# Side-chain changes in a minibinder directed at Stl

The surface of the bacterial protein Stl covered by the binder was largely helical. It combined aromatic, aliphatic and basic side chains near the start of the target sequence with an acid-rich stretch further along the chain. The binder, a helical miniprotein of 63 residues, laid its second helix across this surface, with further contacts from its first and third helices.

The target sequence, which may represent a single domain of Stl: MPRPSLSYHEKILRKAIGKNLKRLSEGRRKQKYPQHTNIPTSTLSGYFAERSTINPENTEKLATFFNVSLEKIDPRFSRNMLFLEDSDDEEYSLTVEILDMIEQLNKENKYKAFINTQKLLINQEKTN

The starting binder: SPEETERLKREFEAALERLRGQPRLREAAERHFMRMYIRTGGNEARAFEKALRFAERILEELQ

A model of the two together, with the target as the first chain:
């Protein structure tokens, strides 16, 4: 019996959710596996293993448990509704990705990132 | 067209393969695909096109 293939966007969505949950569970704050969320263990296991997408109710429970916005769990909750040129879409993604990476840097490397970003701003201003 | 969507998908996957040594950048491009898929109301071809362009710019900056 043939099994329906997973669409590309669904694979990426499951991957994003699972990676978000893994990172939140292993973060520097003492947030561990999301027990006591009233979500069945098999269902949680599916999210972490990238086997299933998440519904809004469970997204809210996990966002509450980790004390983060819904989009930190499920990217479909992004409120960015820009209908702009491709460069504007890329700028949004770059900003989001850069902030996420800076958030993960230790203090020493945050200082380095700050100085390097300042250098870029100075150079940009010189070419106005 | 389904043929154009498949071609764009293959091109995007090829760009991601060139980023296999840069997992965080590869994943950033994948997330950009998802953002564009959502922003275009589920237009997979448009999402692949935008994500491909993003991945190609990342590869350019890595040179």
């Amino acid at each position: 019996m043939p099994r329906p293939s997973l669409s590309y966007h669904e694979k990426i969505l499951r991957k994003a959710i699972g990676k978000n949950l893994k990172r939140l569970s292993e973060g520097r704050r003492k947030q561990k596996y999301p027990q006591h969320t009233n979500i069945p263990t098999s269902t949680l296991s599916g999210y972490f293993a990238e086997r299933s997408t998440i519904n809004p109710e469970n997204t809210e429970k996990l966002a509450t448990f980790f004390n983060v916005s819904l989009e930190k769990i499920d990217p479909r909750f992004s409120r960015n509704m820009l209908f702009l040129e491709d460069s504007d879409d890329e700028e949004y993604s770059l900003t989001v990705e850069i902030l996420d990476m800076i958030e993960q840097l230790n203090k020493e490397n945050k200082y380095k990132a700050f100085i390097n970003t300042q250098k870029l701003l100075i150079n940009q201003e010189k070419t106005n | 067209s389904p043929e154009e969507t498949e071609r764009l998908k293959r091109e995007f996957e090829a760009a991601l393969e060139r980023l296999r040594g840069q997992p965080r950048l590869r994943e950033a491009a994948e997330r950009h695909f998802m953002r564009m898929y959502i922003r275009t109301g589920g237009n997979e071809a448009r999402a692949f096109e935008k994500a491909l362009r993003f991945a190609e710019r990342i590869l350019e900056e890595l040179q």

All structures and outcomes described here were computed, and none was confirmed by experiment. Each trial applied one or more changes to the binder, always beginning from the best design so far.

## 1. Position 30

The first trial changed glutamate 30 to alanine in the second helix, where the glutamate lay against target Ile12 and formed a salt bridge with target Lys15. Predicted affinity was lower, and the change was dropped. Alanine only grazed Ile12, and binder Tyr37 lost its hydrogen bond to target His9. The site probably benefited from both the reach and the charge of glutamate.

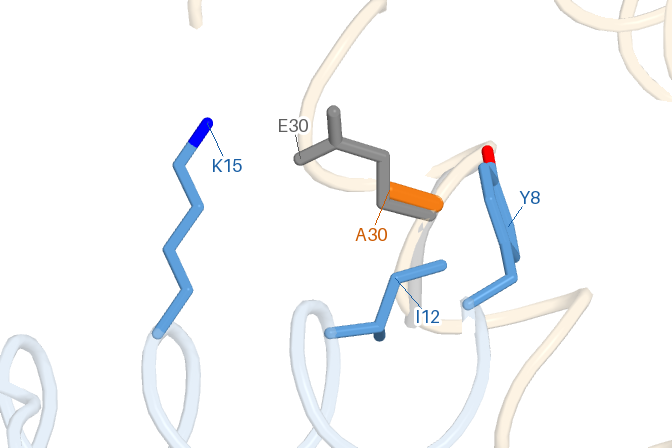
Glutamate 30 to alanine, with the old side chain in gray, the new one in orange, and target Tyr8, Ile12 and Lys15 in blue. These views use one predicted model apiece and draw its polar contacts as dashes; only those that persist from model to model count as bonds in the text.

## 2. Position 32

Changing histidine 32 to serine removed a second-helix ring that rested on target Asp89, Glu90 and Ser93 and hydrogen-bonded to the last of these. This was expected to hurt binding and was not kept. Serine preserved the hydrogen bond but not the packing, which suggested that the bulk of the ring mattered.

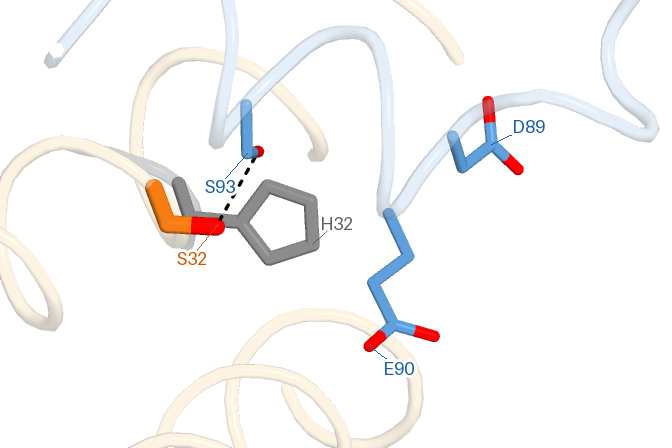
Histidine 32 to serine, beside target Asp89, Glu90 and Ser93.

## 3. Positions 12 and 37

This trial changed phenylalanine 12 to arginine and tyrosine 37 to histidine. The phenylalanine, in the first helix, touched target Tyr8, while the tyrosine, in the second, lay against target His9 and hydrogen-bonded to it. Predicted affinity was far lower, and both changes were discarded. The binder could no longer be placed reliably, so no new contacts could be read. Either change may have disrupted the packing around these target rings.

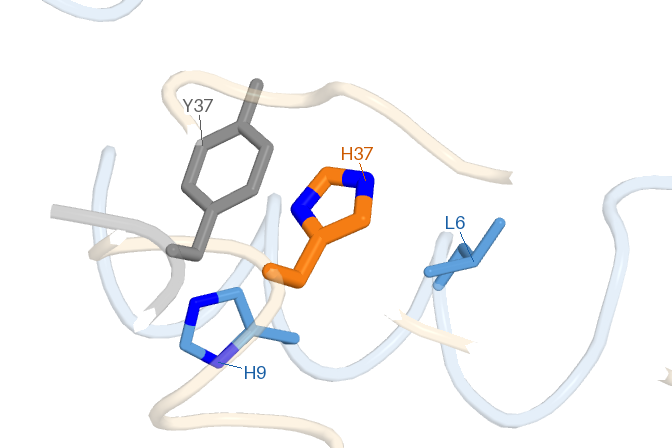
Tyrosine 37 to histidine, with target Leu6 and His9.

## 4. Positions 12 and 33

Phenylalanine 12 to tryptophan was paired with phenylalanine 33 to threonine. Both original rings met target Tyr8, and Phe33, in the second helix, also met target His9. The pair lowered predicted affinity, leaving the starting design in place. Neither replacement held a lasting contact with the target. Threonine was plausibly too short and tryptophan poorly shaped for the site, although their effects could not be separated.

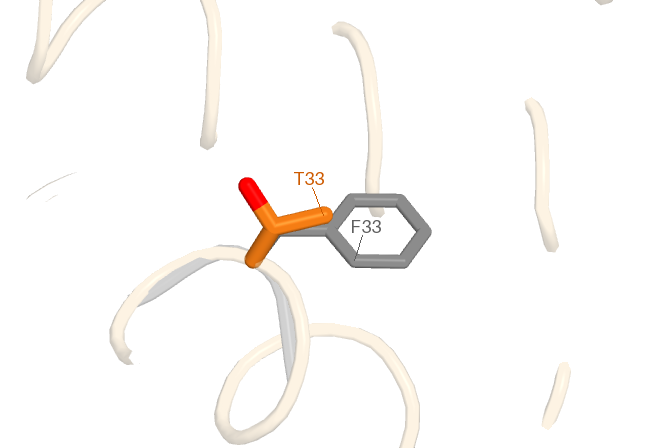
Phenylalanine 33 to threonine, with the old binder superimposed on the new pose and no target residue near enough to draw.

## 5. Position 34

In the second helix, methionine 34 to leucine altered a side chain that lay against target His9, Ile12 and Leu13. Predicted affinity was higher, and this became the best design so far. Leucine settled against target Leu13 and Pro75, and a salt bridge appeared between binder Arg46 and target Asp86. The branched, less flexible side chain may have fitted this hydrophobic patch more closely.

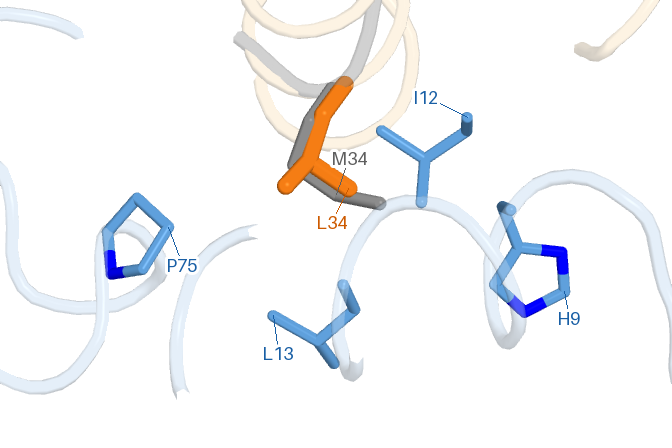
Methionine 34 to leucine, among target His9, Ile12, Leu13 and Pro75.

## 6. Position 50

The change of lysine 50 to arginine involved a third-helix residue that formed salt bridges with target Asp86 and Asp89. Predicted affinity was about the same, so lysine stayed. Arginine paired with the same aspartates, while binder Arg46 lost its bridge to Asp86. Either positive side chain appeared to suit this acidic region.

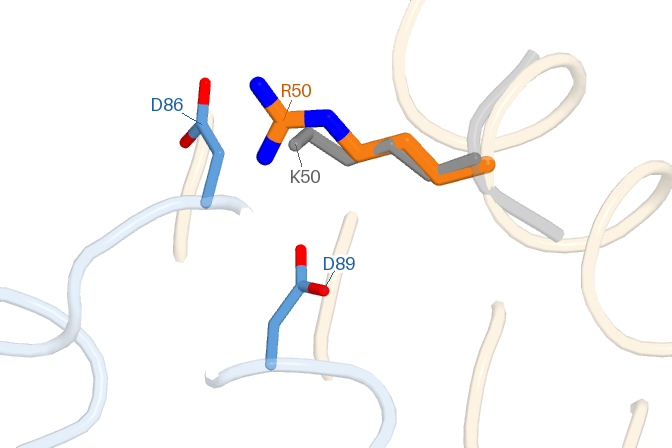
Lysine 50 to arginine, with target Asp86 and Asp89.

## 7. Position 38

Isoleucine 38 to leucine reshaped a second-helix side chain resting on target Arg76. The change was expected neither to help nor to hurt, and was not adopted. Leucine made the same contact, suggesting that the position of the branch mattered little. Binder Arg46 and Lys50 both lost their bridges to target Asp86 at no evident cost.

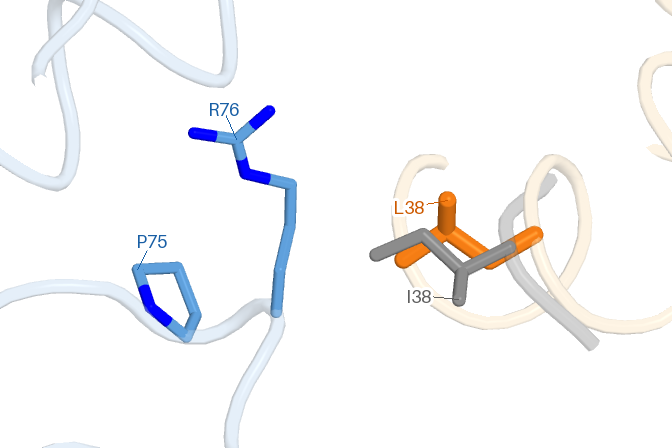
Isoleucine 38 to leucine, beside target Pro75 and Arg76.

## 8. Position 54

This trial changed phenylalanine 54 to glutamate in the third helix, where the ring covered target Glu90 and Leu94. Modelled affinity fell, and phenylalanine was retained. Glutamate still touched Glu90 but no longer Leu94, and binder His32 lost its packing against target Asp89 and Glu90. Giving up a hydrophobic contact while placing an acid among acids was the likely cause.

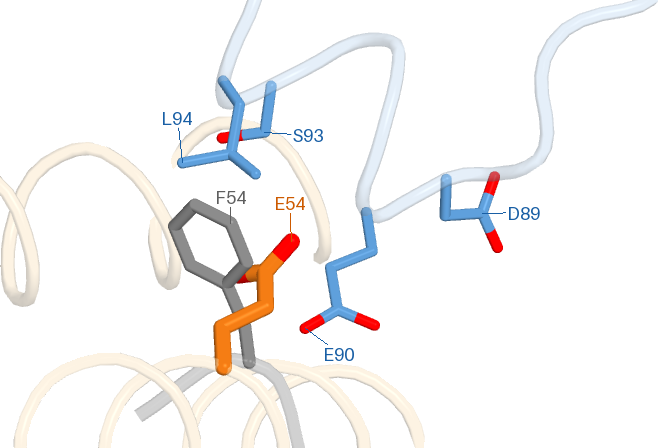
Phenylalanine 54 to glutamate, with target Asp89, Glu90, Ser93 and Leu94.

## 9. Position 46

Arginine 46 to glutamate reversed the charge of a third-helix residue paired with target Asp86. Predicted affinity was essentially unchanged, and arginine remained. Glutamate found no stable partner on the target, and binder Lys50 also let go of Asp86. Bridges to this loop residue therefore seemed dispensable, as exposed ion pairs often are.

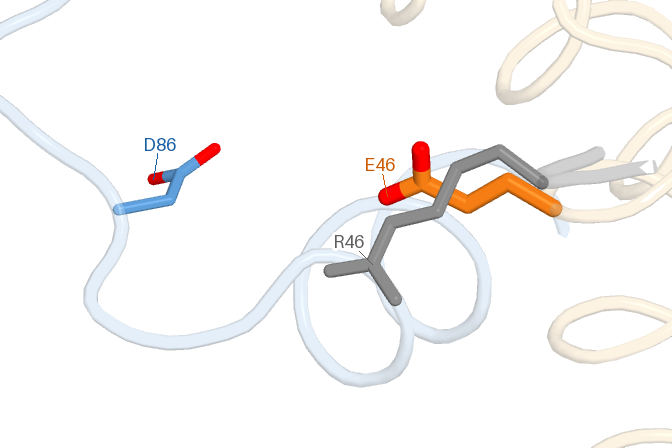
Arginine 46 to glutamate, shown with target Asp86.

## 10. Positions 16 and 48

Leucine 16 to alanine, in the first helix, was combined with phenylalanine 48 to tyrosine, in the third. The leucine only brushed target Tyr8, whereas the phenylalanine lay against it. Together the changes were expected to hurt, and they were set aside. Alanine made no persistent contact, and tyrosine still met Tyr8. The contacts offered no clear explanation.

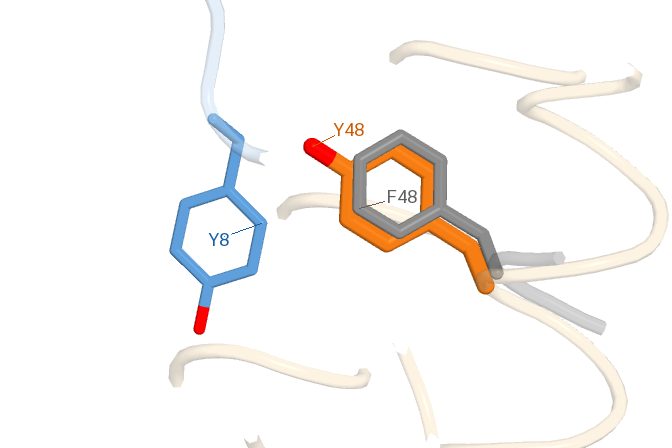
Phenylalanine 48 to tyrosine, next to target Tyr8.

## 11. Positions 27, 38 and 46

The changes here were glutamate 27 to arginine, isoleucine 38 to arginine and arginine 46 to glutamate. Binder Glu27, in the second helix, formed a salt bridge with target Lys19, Ile38 touched target Arg76, and Arg46 paired with target Asp86. Predicted affinity dropped sharply, and none was kept.

Arg27 brought positive charge close to target Lys15 and Lys19. Arg38 lay against target Arg76 and hydrogen-bonded to its backbone, while Glu46 had no regular partner. Because the change at 46 had been neutral alone, the new arginines were the likelier cause, probably through repulsion from basic target residues.

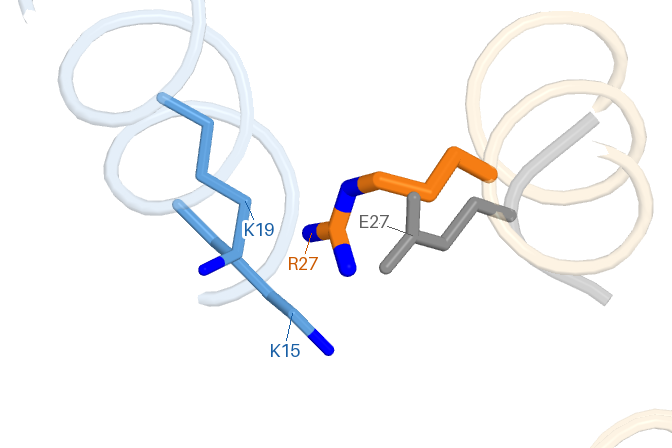
Glutamate 27 to arginine, with target Lys15 and Lys19.

## 12. Positions 27 and 35

Glutamate 27 to aspartate accompanied arginine 35 to leucine, both in the second helix. The glutamate paired with target Lys19. The arginine lay along target Tyr92 and Val96, hydrogen-bonded to Ser93 and formed a salt bridge with Glu97. The variant had lower predicted affinity and was not carried forward.

Aspartate maintained the bridge to Lys19, but leucine kept only the contact with Tyr92, and binder Lys50 lost its bridges to target Asp86 and Asp89. Removal of the arginine's polar interactions was the more plausible explanation, though it was not tested alone.

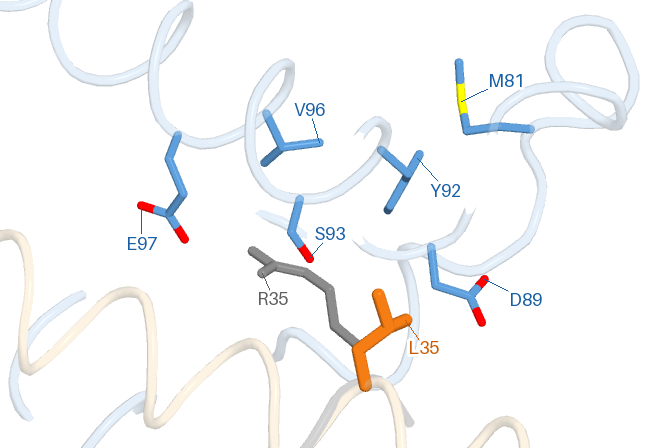
Arginine 35 to leucine, with target residues including Tyr92, Ser93, Val96 and Glu97.

## 13. Positions 13, 35 and 53

This trial changed glutamate 13 to aspartate, arginine 35 to glutamate and arginine 53 to glutamate, one in each helix. Binder Glu13 touched target Tyr8, Arg35 engaged target Tyr92, Ser93, Val96 and Glu97, and Arg53 just reached target Glu90. The combination was expected to hurt greatly and was rejected. No dependable arrangement of the complex emerged. Turning arginines into acids opposite an acidic helix probably caused repulsion, but a contribution from position 13 could not be excluded.

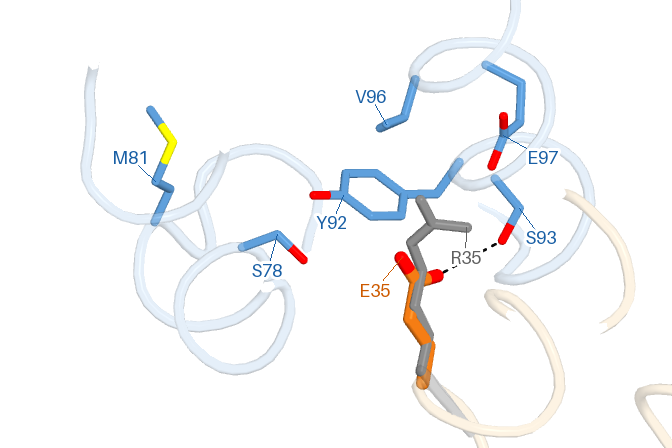
Arginine 35 to glutamate, with target residues including Tyr92, Ser93, Val96 and Glu97.

## 14. Position 28

Alanine 28 to valine enlarged a second-helix side chain that touched target Glu97. Predicted affinity scarcely moved, and alanine was retained. Valine met the same residue. Elsewhere, binder Phe54 gained a contact with target Ser93, while the losses included the hydrogen bond from binder Arg24 to target Gln104. The site apparently tolerated a little more nonpolar bulk without rewarding it.

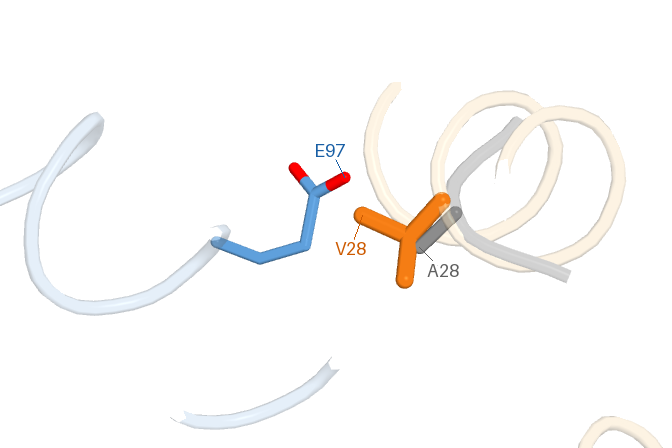
Alanine 28 to valine, beside target Glu97.

## 15. Positions 9 and 27

Lysine 9 to glutamine was tried with glutamate 27 to aspartate. The lysine, in the first helix, rested on target Tyr8, and the glutamate paired with target Lys19. These changes were expected to help, and both entered the best design so far.

Each replacement preserved its predecessor's contacts, and the bridges to target Asp86 disappeared, so the contacts did not account for the gain. A shorter acid may have given up less freedom on pairing with lysine, but neither change could be credited alone.

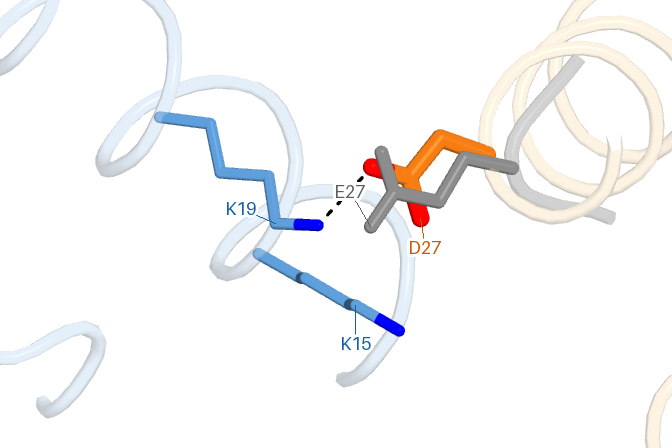
Glutamate 27 to aspartate, with target Lys15 and Lys19.

## 16. Positions 33 and 53

Phenylalanine 33 to methionine was combined with arginine 53 to valine. The ring lay against target Tyr8 and His9, while the arginine made only glancing contact with target Glu90. Predicted affinity was lower, and the pair was dropped. Methionine kept the ring's partners and added target Ile12, valine remained marginal, and binder His32 lost its contact with Glu90. The cost may have come from losing a rigid ring, or a positive charge near the acidic surface.

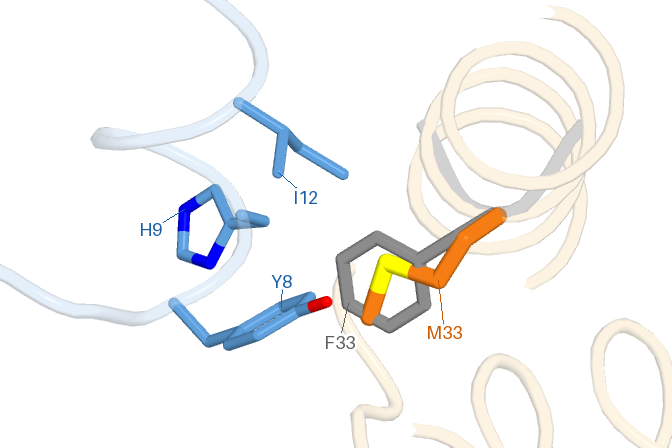
Phenylalanine 33 to methionine, among target Tyr8, His9 and Ile12.

## 17. Positions 28 and 35

This trial changed alanine 28 to aspartate and arginine 35 to leucine. Both original residues met target Glu97, and the arginine also engaged target Tyr92, Ser93 and Val96. Predicted affinity was much lower, so neither change was retained. Aspartate placed its negative charge beside Glu97, leucine touched only Val96, and binder Arg31 lost its own bridge to Glu97. That target glutamate had exchanged its positive partners for an acidic neighbour, which probably explained the size of the loss.

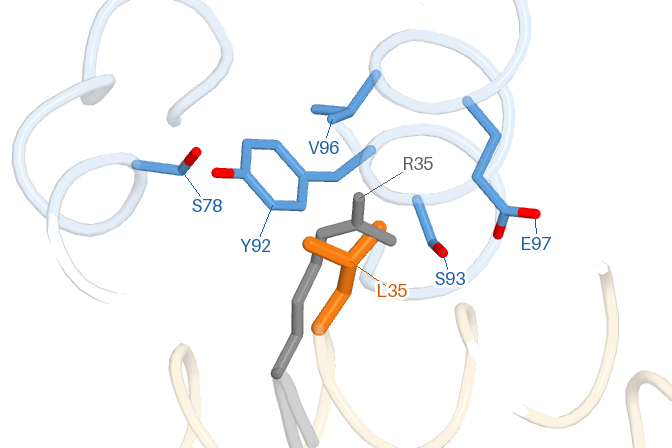
Arginine 35 to leucine, with target Ser78, Tyr92, Ser93, Val96 and Glu97.

## 18. Positions 16, 38 and 40

Leucine 16 to alanine, isoleucine 38 to leucine and threonine 40 to serine were made together. Binder Leu16 skimmed target Tyr8, Ile38 rested on target Arg76, and Thr40, in the second helix, had no consistent target contact. Predicted affinity rose, and all three were kept.

Leu38 stayed against Arg76, and neither Ala16 nor Ser40 engaged the target steadily. Binder Glu44 gained a hydrogen bond to target His9, but that bond had also appeared in unfavourable variants. Since the change at 38 had been neutral alone, a subtle adjustment of the helices by the combination was possible, although the contacts left the cause unresolved.

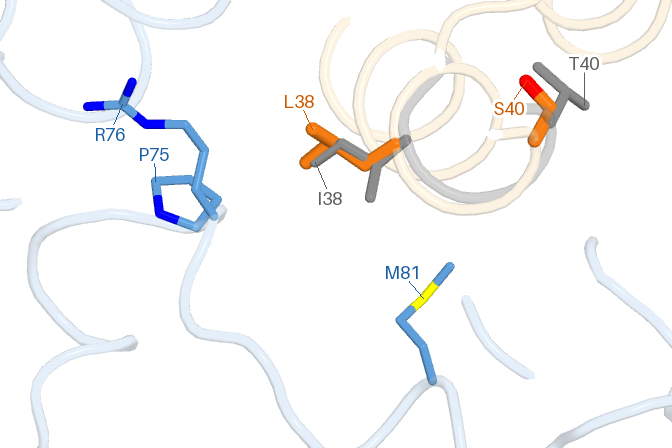
Isoleucine 38 to leucine and threonine 40 to serine, with target Pro75, Arg76 and Met81.

## The resulting design and the preferences of Stl

The best design overall came from trial 18: SPEETERLQREFEAAAERLRGQPRLRDAAERHFLRMYLRSGGNEARAFEKALRFAERILEELQ

It carried Leu34 from trial 5, Gln9 and Asp27 from trial 15, and Ala16, Leu38 and Ser40 from trial 18. Its predicted affinity was far higher than that of the starting design, and its interface was modelled with confidence.

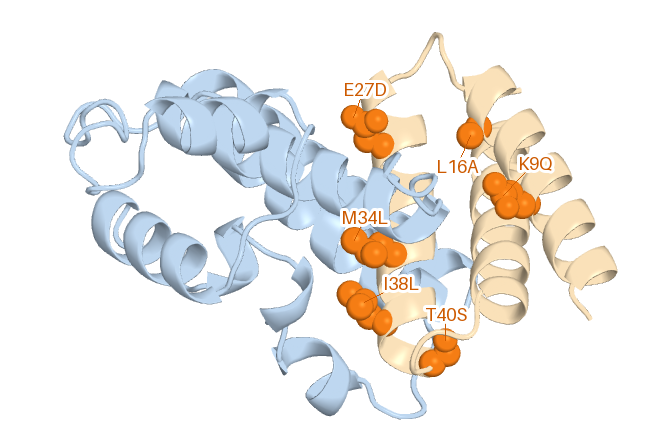
The whole final complex, with the target in pale blue, the binder in pale orange and the side chains that differ from the start as orange spheres.

The predictions favoured an interface carried by the binder's second helix, with charges matched to each side of the site. Acids at binder positions 27 and 30 suited target Lys15 and Lys19. On the acidic side, binder Arg31 and Arg35 paired with target Glu97, and binder Arg39 and Lys50 with target Asp89, with arginine serving equally at 50. Every variant lacking Arg35 fared worse, although each also carried another change.

For packing, the predictions favoured leucine at binder position 34, against target Ile12, Leu13 and Pro75, and either leucine or isoleucine at 38. They supported keeping binder His32 and Phe54 against the acidic helix and, on the evidence of combined changes, binder Phe12, Phe33, Tyr37 and Phe48 around target Tyr8 and His9. Bridges to target Asp86 appeared optional. The designs to avoid, by these predictions, were those that traded interface rings for small or charged side chains, set positive charge against the target's basic residues, or placed acids beside target Glu90 and Glu97.